The starting design is a 125-residue nanobody with no settled position on its target, the endoribonuclease YbeY from Chloroflexota: the modelling cannot place the two proteins together with confidence. Every structure and outcome here is computed, and none has been confirmed by experiment.

Target sequence: MSYEIFIHADPRYHHKIHDLEMIADTALHYLHAQPGDLTLVLADNETIQQLNNEFAGVNQPTDVLSFPNGDTDVETDRTYYGDIVLSIPFAEEQAREAGHSLKDELTLLILHGILHLLGFEHSDNRERQEMWSLQDEILAHLGSKITSPR

Starting nanobody: QVQLQESGGGLVQPGGSLRLSCAASGFTLSNSVISWVRQAPGEGREWVSYIIPRGGLKYYADSVKGRFTIARDNVKNTLYLLMDSLKSDDTAVYYCARVNVKIVIVGEPFPDAVWGQGTQVTVSS

This is the structural model for those sequences.
């Protein structure tokens, strides 16, 4: 009844899927989101670059892409929030550069993705501050010591 | 009740094209992970393509990338596989499958899925 977090992983990354369901589930509960579902996709740089090019016209890899779809399913009466696509190798490099664990990095990216799926934006200063504040609150609730990047 | 029915298979020459269909009933196709899987004679099932719910992200096996296109018609509740530049290695029974598990490893068979009956594709000169 609560949240179903589907995970689709490239075989190279199946061993890195521990805790990702719990992270997404916790974030949705913390945000008091309506019952519903989302999909986390664990991909490589080539896959996310192709998606980034197709949907945003940017032919470069990136760390995360979010594809919102907040429609309620008339057959099941559940919301499908959308898809969050993560590049594991991109996240690994970002974690190394930032000096924190891959788990911390994936936590940040999933939270960011979920907030976008729920309709949060960062197009002006006020929206950015609200979004970052929520991310920091949820990060602290999950026991992470990192804060949102600026 | 959940049902999947494939159609559109047949005999084609190398370089030819086919369009497979998978009609779904008993569930909304765009709210599930739906996959095309094929099985050549005497071999295990091989993942071909899948489409992520609602967002419609598409993923392809390396063996078919650039030749096959997965598509979904939400009005008809039907999944398609458009196959171009067919090769003899593409000869197989093609199934569509609704995945029943939370965790899917791309390129691996789905042990808990609802399967259609399959449709035969034969590529032969």
């Amino acid at each position: 009844m609560s949240y179903e977090i589907f995970i689709h992983a490239d075989p190279r990354y199946h061993h890195k899927i521990h805790d990702l369901e719990m992270i997404a589930d916790t974030a949705l509960h913390y945000l008091h989101a309506q019952p519903g579902d989302l999909t986390l996709v664990l991909a490589d740089n080539e896959t996310i670059q192709q998606l980034n090019n197709e949907f945003a016209g940017v032919n470069q890899p990136t760390d995360v892409l979010s594809f919102p779809n907040g429609d309620t399913d008339v057959e099941t009466d559940r919301t499908y929030y959308g898809d969050i696509v993560l590049s594991i190798p991109f996240a690994e490099e970002q974690a190394r550069e930032a000096g924190h664990s891959l788990k911390d990095e994936l936590t940040l990216l999933i939270l960011h993705g979920i907030l976008h799926l729920l309709g949060f934006e960062h197009s002006d200063n006020r929206e950015r501050q609200e979004m970052w504040s929520l991310q920091d609150e949820i990060l602290a609730h999950l026991g992470s010591k990192i804060t949102s990047p600026r | 009740q959940v049902q999947l029915q494939e159609s559109g298979g047949g005999l084609v020459q190398p370089g030819g094209s086919l369009r497979l269909s998978c009609a779904a009933s008993g569930f909304t196709l765009s709210n599930s992970v739906i996959s095309w899987v094929r099985q050549a004679p005497g071999e295990g099932r091989e993942w071909v393509s899948y489409i992520i719910p609602r967002g419609g992200l598409k993923y392809y096996a390396d063996s078919v990338k650039g030749r096959f296109t997965i598509a979904r018609d939400n009005v008809k509740n039907t999944l398609y596989l458009l196959m171009d530049s067919l090769k003899s290695d593409d000869t197989a029974v093609y199934y569509c499958a609704r995945v029943n598990v939370k965790i899917v490893i791309v390129g691996e068979p789905f042990p808990d899925a609802v399967w259609g009956q399959g449709t035969q594709v034969t590529v032969s000169s």

Residues are numbered sequentially along each chain, not by an antibody scheme. Each round edits the parent sequence, meaning the best design so far, and an edit is carried forward only where stated.

Q: K102I replaces a lysine in the binder's CDR3 loop, whose partners are uncertain, with isoleucine. What comes of trading a charge for a hydrocarbon?

A: The variant is predicted to bind worse. It has no reliable placement either, so contacts cannot explain the loss.

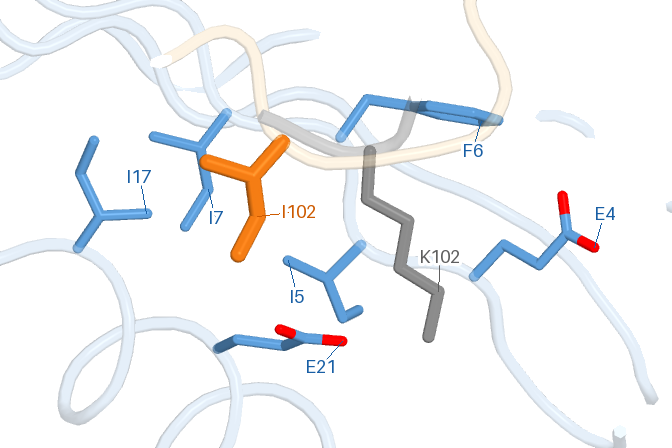
K102I near target residues E4, F6, I7 and E21, with the old side chain gray, the new one orange and the target's residues blue. Throughout, dashed lines are the polar contacts of just the one model drawn; only those that persist from model to model count as bonds in the text.

Q: V104F puts an aromatic ring in place of a CDR3 valine with no assignable contacts. Does size matter here?

A: Predicted binding is about the same, so valine stays. This variant does settle onto the target: F104 forms backbone-to-backbone hydrogen bonds with target I7 and A9 and rests against H8. Such bonds need no particular side chain, which may be why the ring adds little.

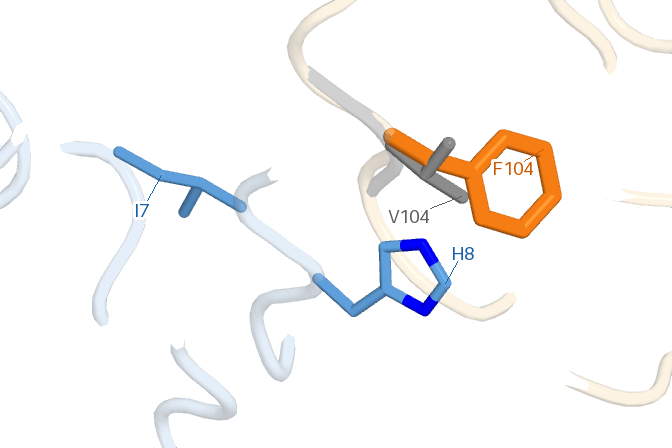
V104F beside target residues I7 and H8.

Q: I52K brings a positive charge into CDR2, replacing an isoleucine whose contacts are unresolved. How does it fare?

A: It is a poorer predicted binder, with no dependable pose. The position may prefer a nonpolar side chain, though this round offers no contacts to show it.

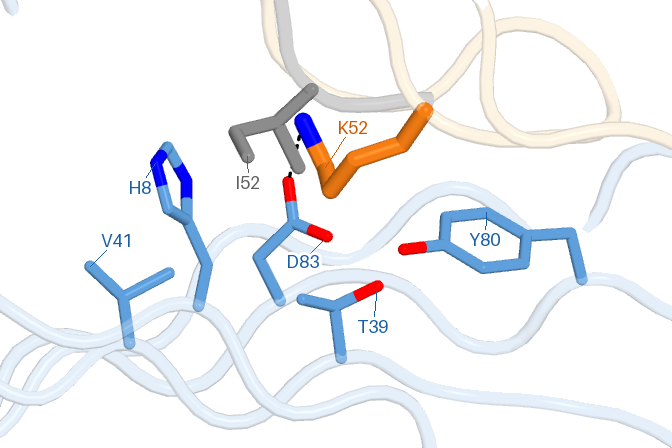
I52K with target residues H8, V41, Y80 and D83.

Q: T28V swaps a hydroxyl for a methyl group in CDR1, where the threonine has no known partner. Is the difference felt?

A: Expected affinity is essentially unchanged, and the placement remains uncertain. The hydroxyl seems to matter little in this parent sequence.

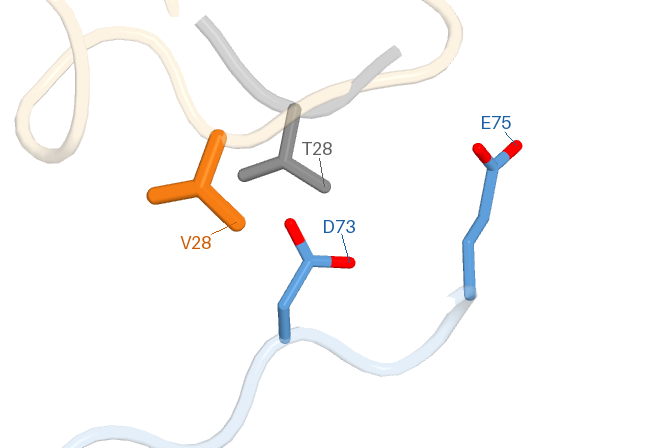
T28V with target residues D73 and E75.

Q: V106F enlarges another CDR3 valine with undetermined contacts. What does a ring do here?

A: The variant is predicted to bind about as well as the parent sequence. It still lacks a trustworthy pose, and the bulk appears to be tolerated without being useful.

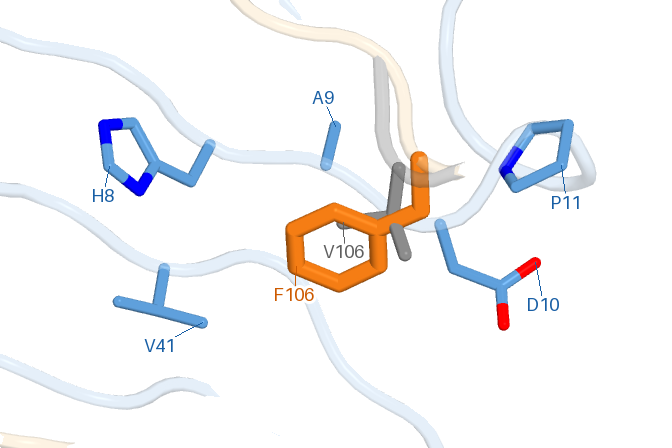
V106F alongside target residues A9, D10 and P11.

Q: R54Y exchanges a flexible, charged CDR2 arginine, its partners unclear, for a stiffer, neutral tyrosine. What follows?

A: The edit is expected to reduce affinity. Arginine's charge or reach may be useful, but neither design is placed well enough to say.

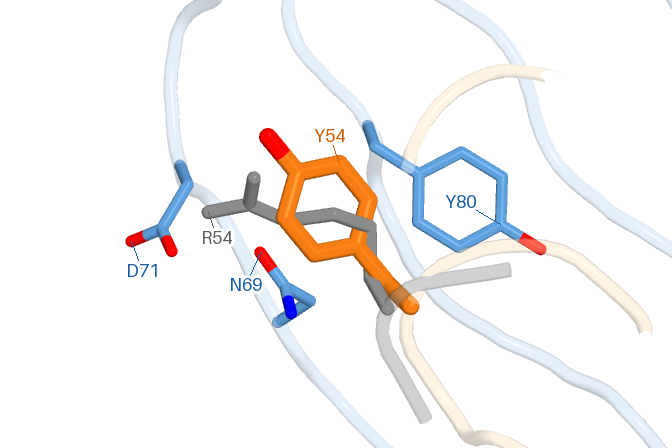
R54Y with target residues N69, D71 and Y80.

Q: N31Y puts tyrosine into CDR1, in place of a small asparagine with no established contacts. How does the loop take it?

A: This variant is predicted to bind worse. Its position on the target is unresolved, so crowding by the ring is only a guess.

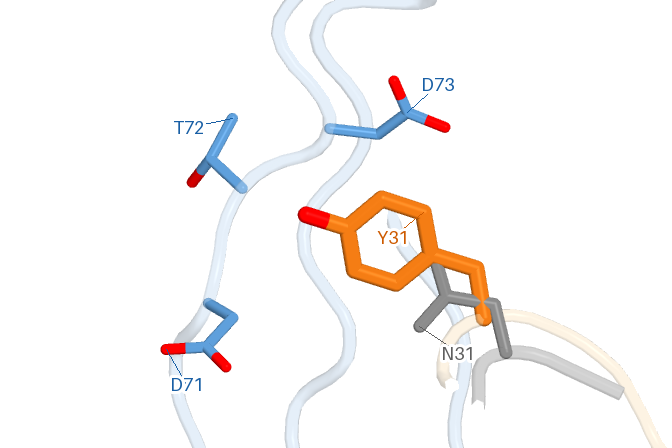
N31Y near target residues D71, T72 and D73.

Q: V33Q turns a CDR1 valine, likewise without defined partners, into a longer, polar glutamine. Does that shift anything?

A: Predicted binding stays about level. No clear pose emerges, and nothing suggests that the amide finds a partner.

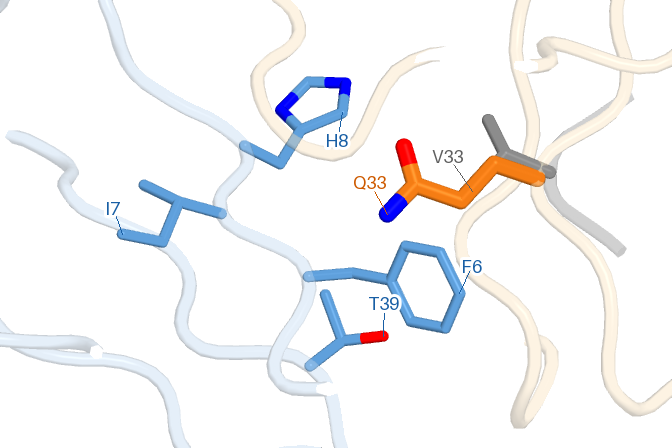
V33Q with target residues F6, H8 and T39.

Q: Next door in CDR1, S32H replaces a short serine of uncertain contacts with histidine. What does a polar ring bring?

A: The variant is a better predicted binder and becomes the parent sequence. The nanobody now has a well-defined pose, in which H32 hydrogen bonds to target D73. Histidine probably reaches a carboxylate that serine is too short to engage, helping to fix the binder in place.

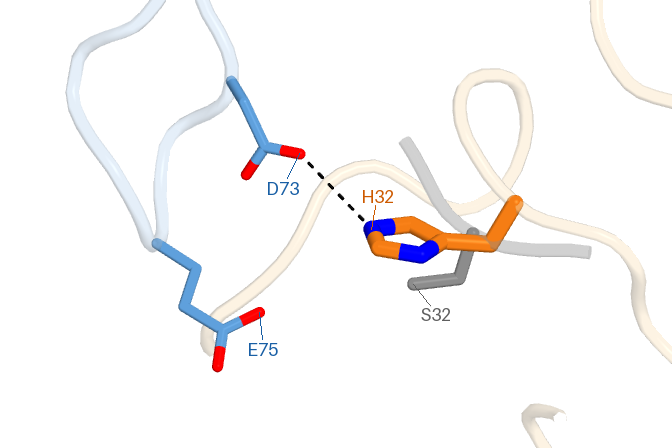
S32H beside target residues D73 and E75.

Q: In this parent sequence, binder V104 pairs its backbone with target I7 and A9 and leans on H8. What happens with the small, polar side chain of V104S?

A: The edit is expected to reduce affinity, and the pose becomes uncertain again. Serine could in principle make the same backbone bonds. Since phenylalanine is tolerated in the starting design, the pairing likely needs support from a nonpolar side chain that favors an extended strand and covers H8.

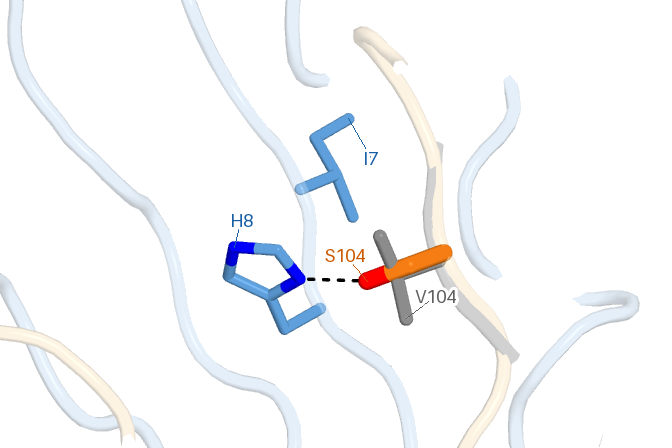
V104S beside target residues I7 and H8.

Q: Y50 in the binder's CDR2 only grazes target H8. How much changes when Y50F removes its hydroxyl?

A: The variant is predicted to bind far worse and can no longer be placed reliably. So slight a contact does not explain so large a loss. A polar group may matter here, perhaps for the shape of the binder's own loops.

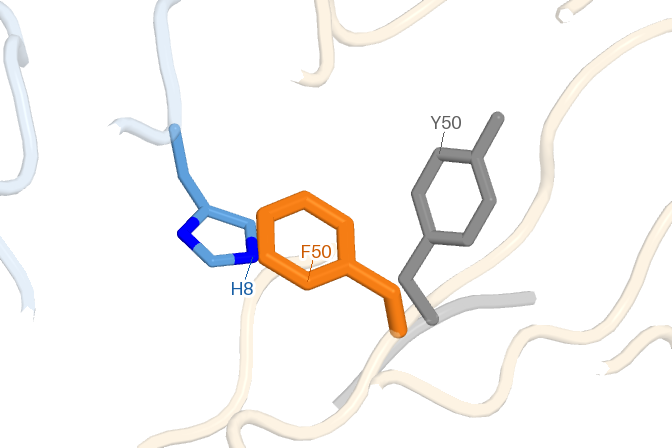
Y50F next to target residue H8.

Q: Binder N31, in CDR1, hydrogen bonds to target N69 and lies against Y80. What does the long, positive side chain of N31R do there?

A: It gives a poorer predicted binder, with no firm pose. Tyrosine and arginine both fall short of asparagine, suggesting that this spot suits a compact side chain, even with acidic target residues nearby.

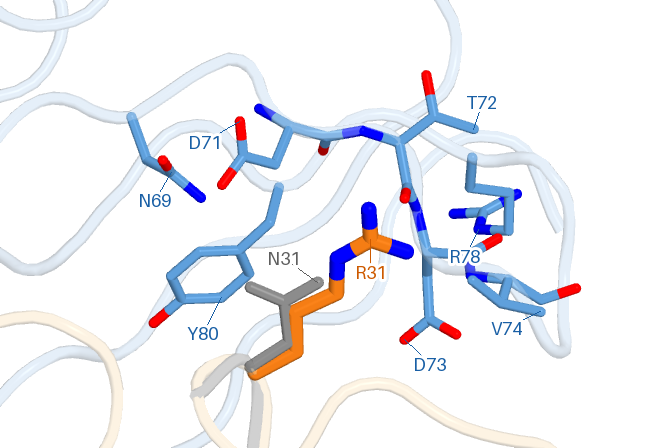
N31R laid onto the pose of the parent sequence, with target residues N69, D71, D73 and Y80.

Q: I105 in the binder's CDR3 sits against target P11 and H14. How does the broader side chain of I105Y compare?

A: Expected affinity hardly moves, so isoleucine stays. Y105 touches target A9 and I17 as well as P11 and H14, and binder P53 gains contact with target D83. The cost of fitting the ring may offset the wider contact: touching more residues does not ensure a better prediction.

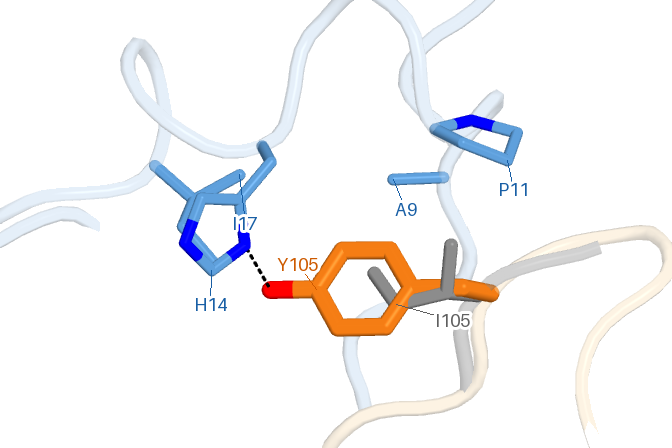
I105Y among target residues A9, P11, H14 and I17.

Q: G55 in the binder's CDR2 hydrogen bonds through its backbone to target D83. What happens when G55S gives it a side chain?

A: The variant is predicted to bind far better and becomes the parent sequence. S55 keeps the backbone bond, adds a side-chain hydrogen bond to D83 and nestles against target F67. Binder P53 and R54 also come to rest on D83. Serine's small hydroxyl is a good donor for a carboxylate, and replacing flexible glycine may steady the whole turn.

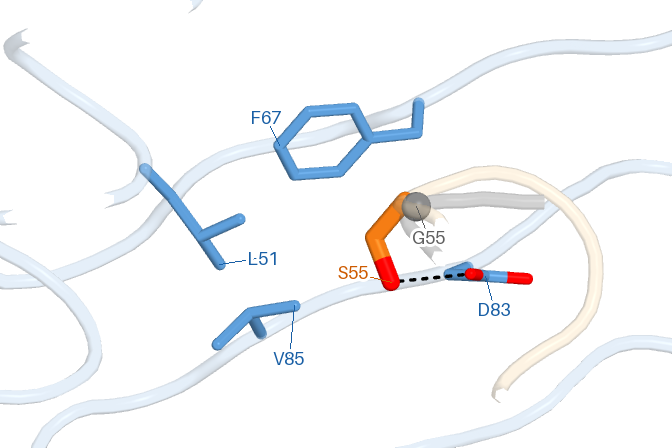
G55S with target residues L51, F67, D83 and V85.

Q: V101 in the binder's CDR3 makes only glancing contact with target F6. What is the effect of making it polar with V101N?

A: The edit is expected to enhance affinity and is carried forward. N101 still only brushes F6, and the hydrogen bond from binder N31 to target N69 is lost, so the contacts do not account for the gain. Asparagine may better suit the loop's shape or its exposure to water.

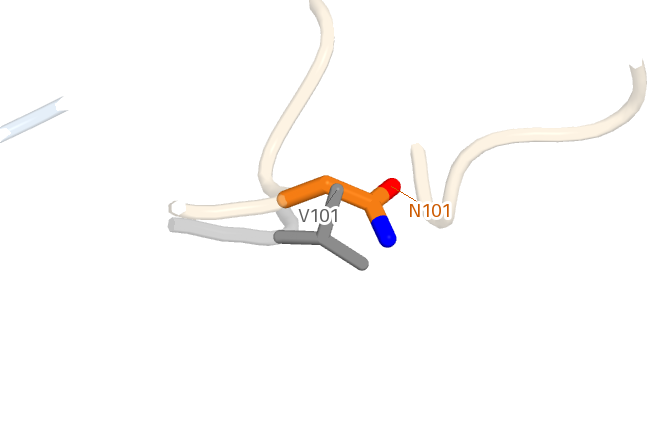
V101N, with no target residue close enough to be drawn.

Q: V33L in CDR1 and Y50N in CDR2 arrive together. Binder V33 scarcely reaches target H8, while Y50 now presses against it. What comes of lengthening one side chain and shortening the other?

A: The pair yields a better predicted binder, and both edits are kept. L33 now packs against H8, N50 hydrogen bonds to it, and binder I52 gains contact with target V41. Histidine offers both a flat face and polar nitrogens, so a nonpolar neighbor and a polar one plausibly suit it. Unlike phenylalanine, asparagine also keeps a polar group at position 50. Neither edit is tested alone, so the credit belongs to the pair.

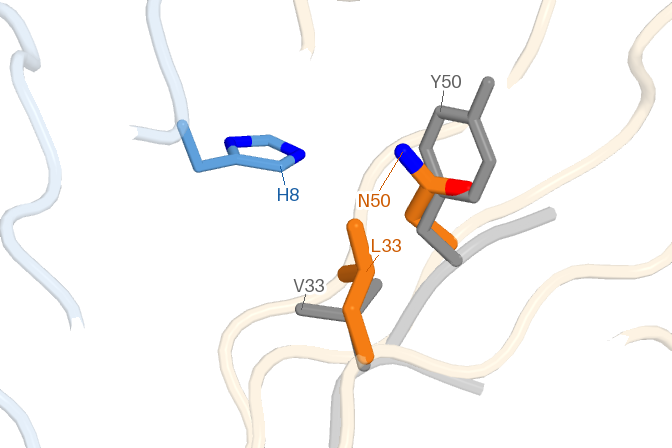
V33L and Y50N around target residue H8.

The best design overall carries S32H, V33L, Y50N, G55S and V101N. It is predicted to bind far better than the starting design, and its interface is modelled with confidence.

Final nanobody: QVQLQESGGGLVQPGGSLRLSCAASGFTLSNHLISWVRQAPGEGREWVSNIIPRSGLKYYADSVKGRFTIARDNVKNTLYLLMDSLKSDDTAVYYCARVNNKIVIVGEPFPDAVWGQGTQVTVSS

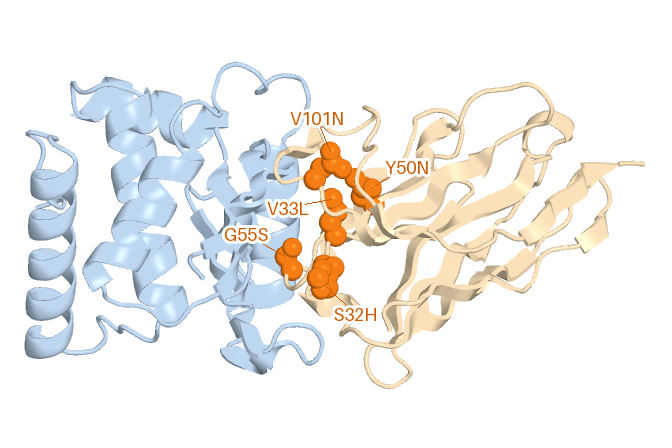
The whole final complex, with the target pale blue, the binder pale orange and the side chains that differ from the start as orange spheres.

So what does this target want from a binder? In CDR3, the predictions favor an extended stretch that pairs with a target strand: the backbones of binder K102, V104 and V106 hydrogen bond along target I7 and A9. Position 102 suits lysine, which forms a salt bridge with target E21, and position 104 suits a nonpolar side chain against target H8. Nonpolar I103 and I105 cover the target's adjoining I17, P11 and H14. At binder position 101, asparagine is preferred to valine for reasons the contacts leave open.

In CDR2, they favor a small hydrogen bond donor at position 55, facing target D83 and F67, the source of the largest predicted gain. Beside it, binder R54 lies along target F67, N69, Y80 and D83 and hydrogen bonds to N69. Target H8 is best served by nonpolar binder residues at 33 and 52 together with a polar one at 50.

In CDR1, they favor histidine at 32 to reach target D73, and a compact asparagine at 31, whose hydrogen bond to target N69 is present again in the final model. Binder R98 adds a salt bridge with target E75, and binder L57 rests on target T47 and L51, though neither position is tested.

The predictions disfavor replacing the binder's charged K102 with isoleucine or R54 with tyrosine, putting lysine at 52 or serine at 104, adding bulk at 31 and, most sharply, placing phenylalanine at 50. Larger aromatic rings at 104, 105 and 106 are tolerated but bring no expected gain in affinity.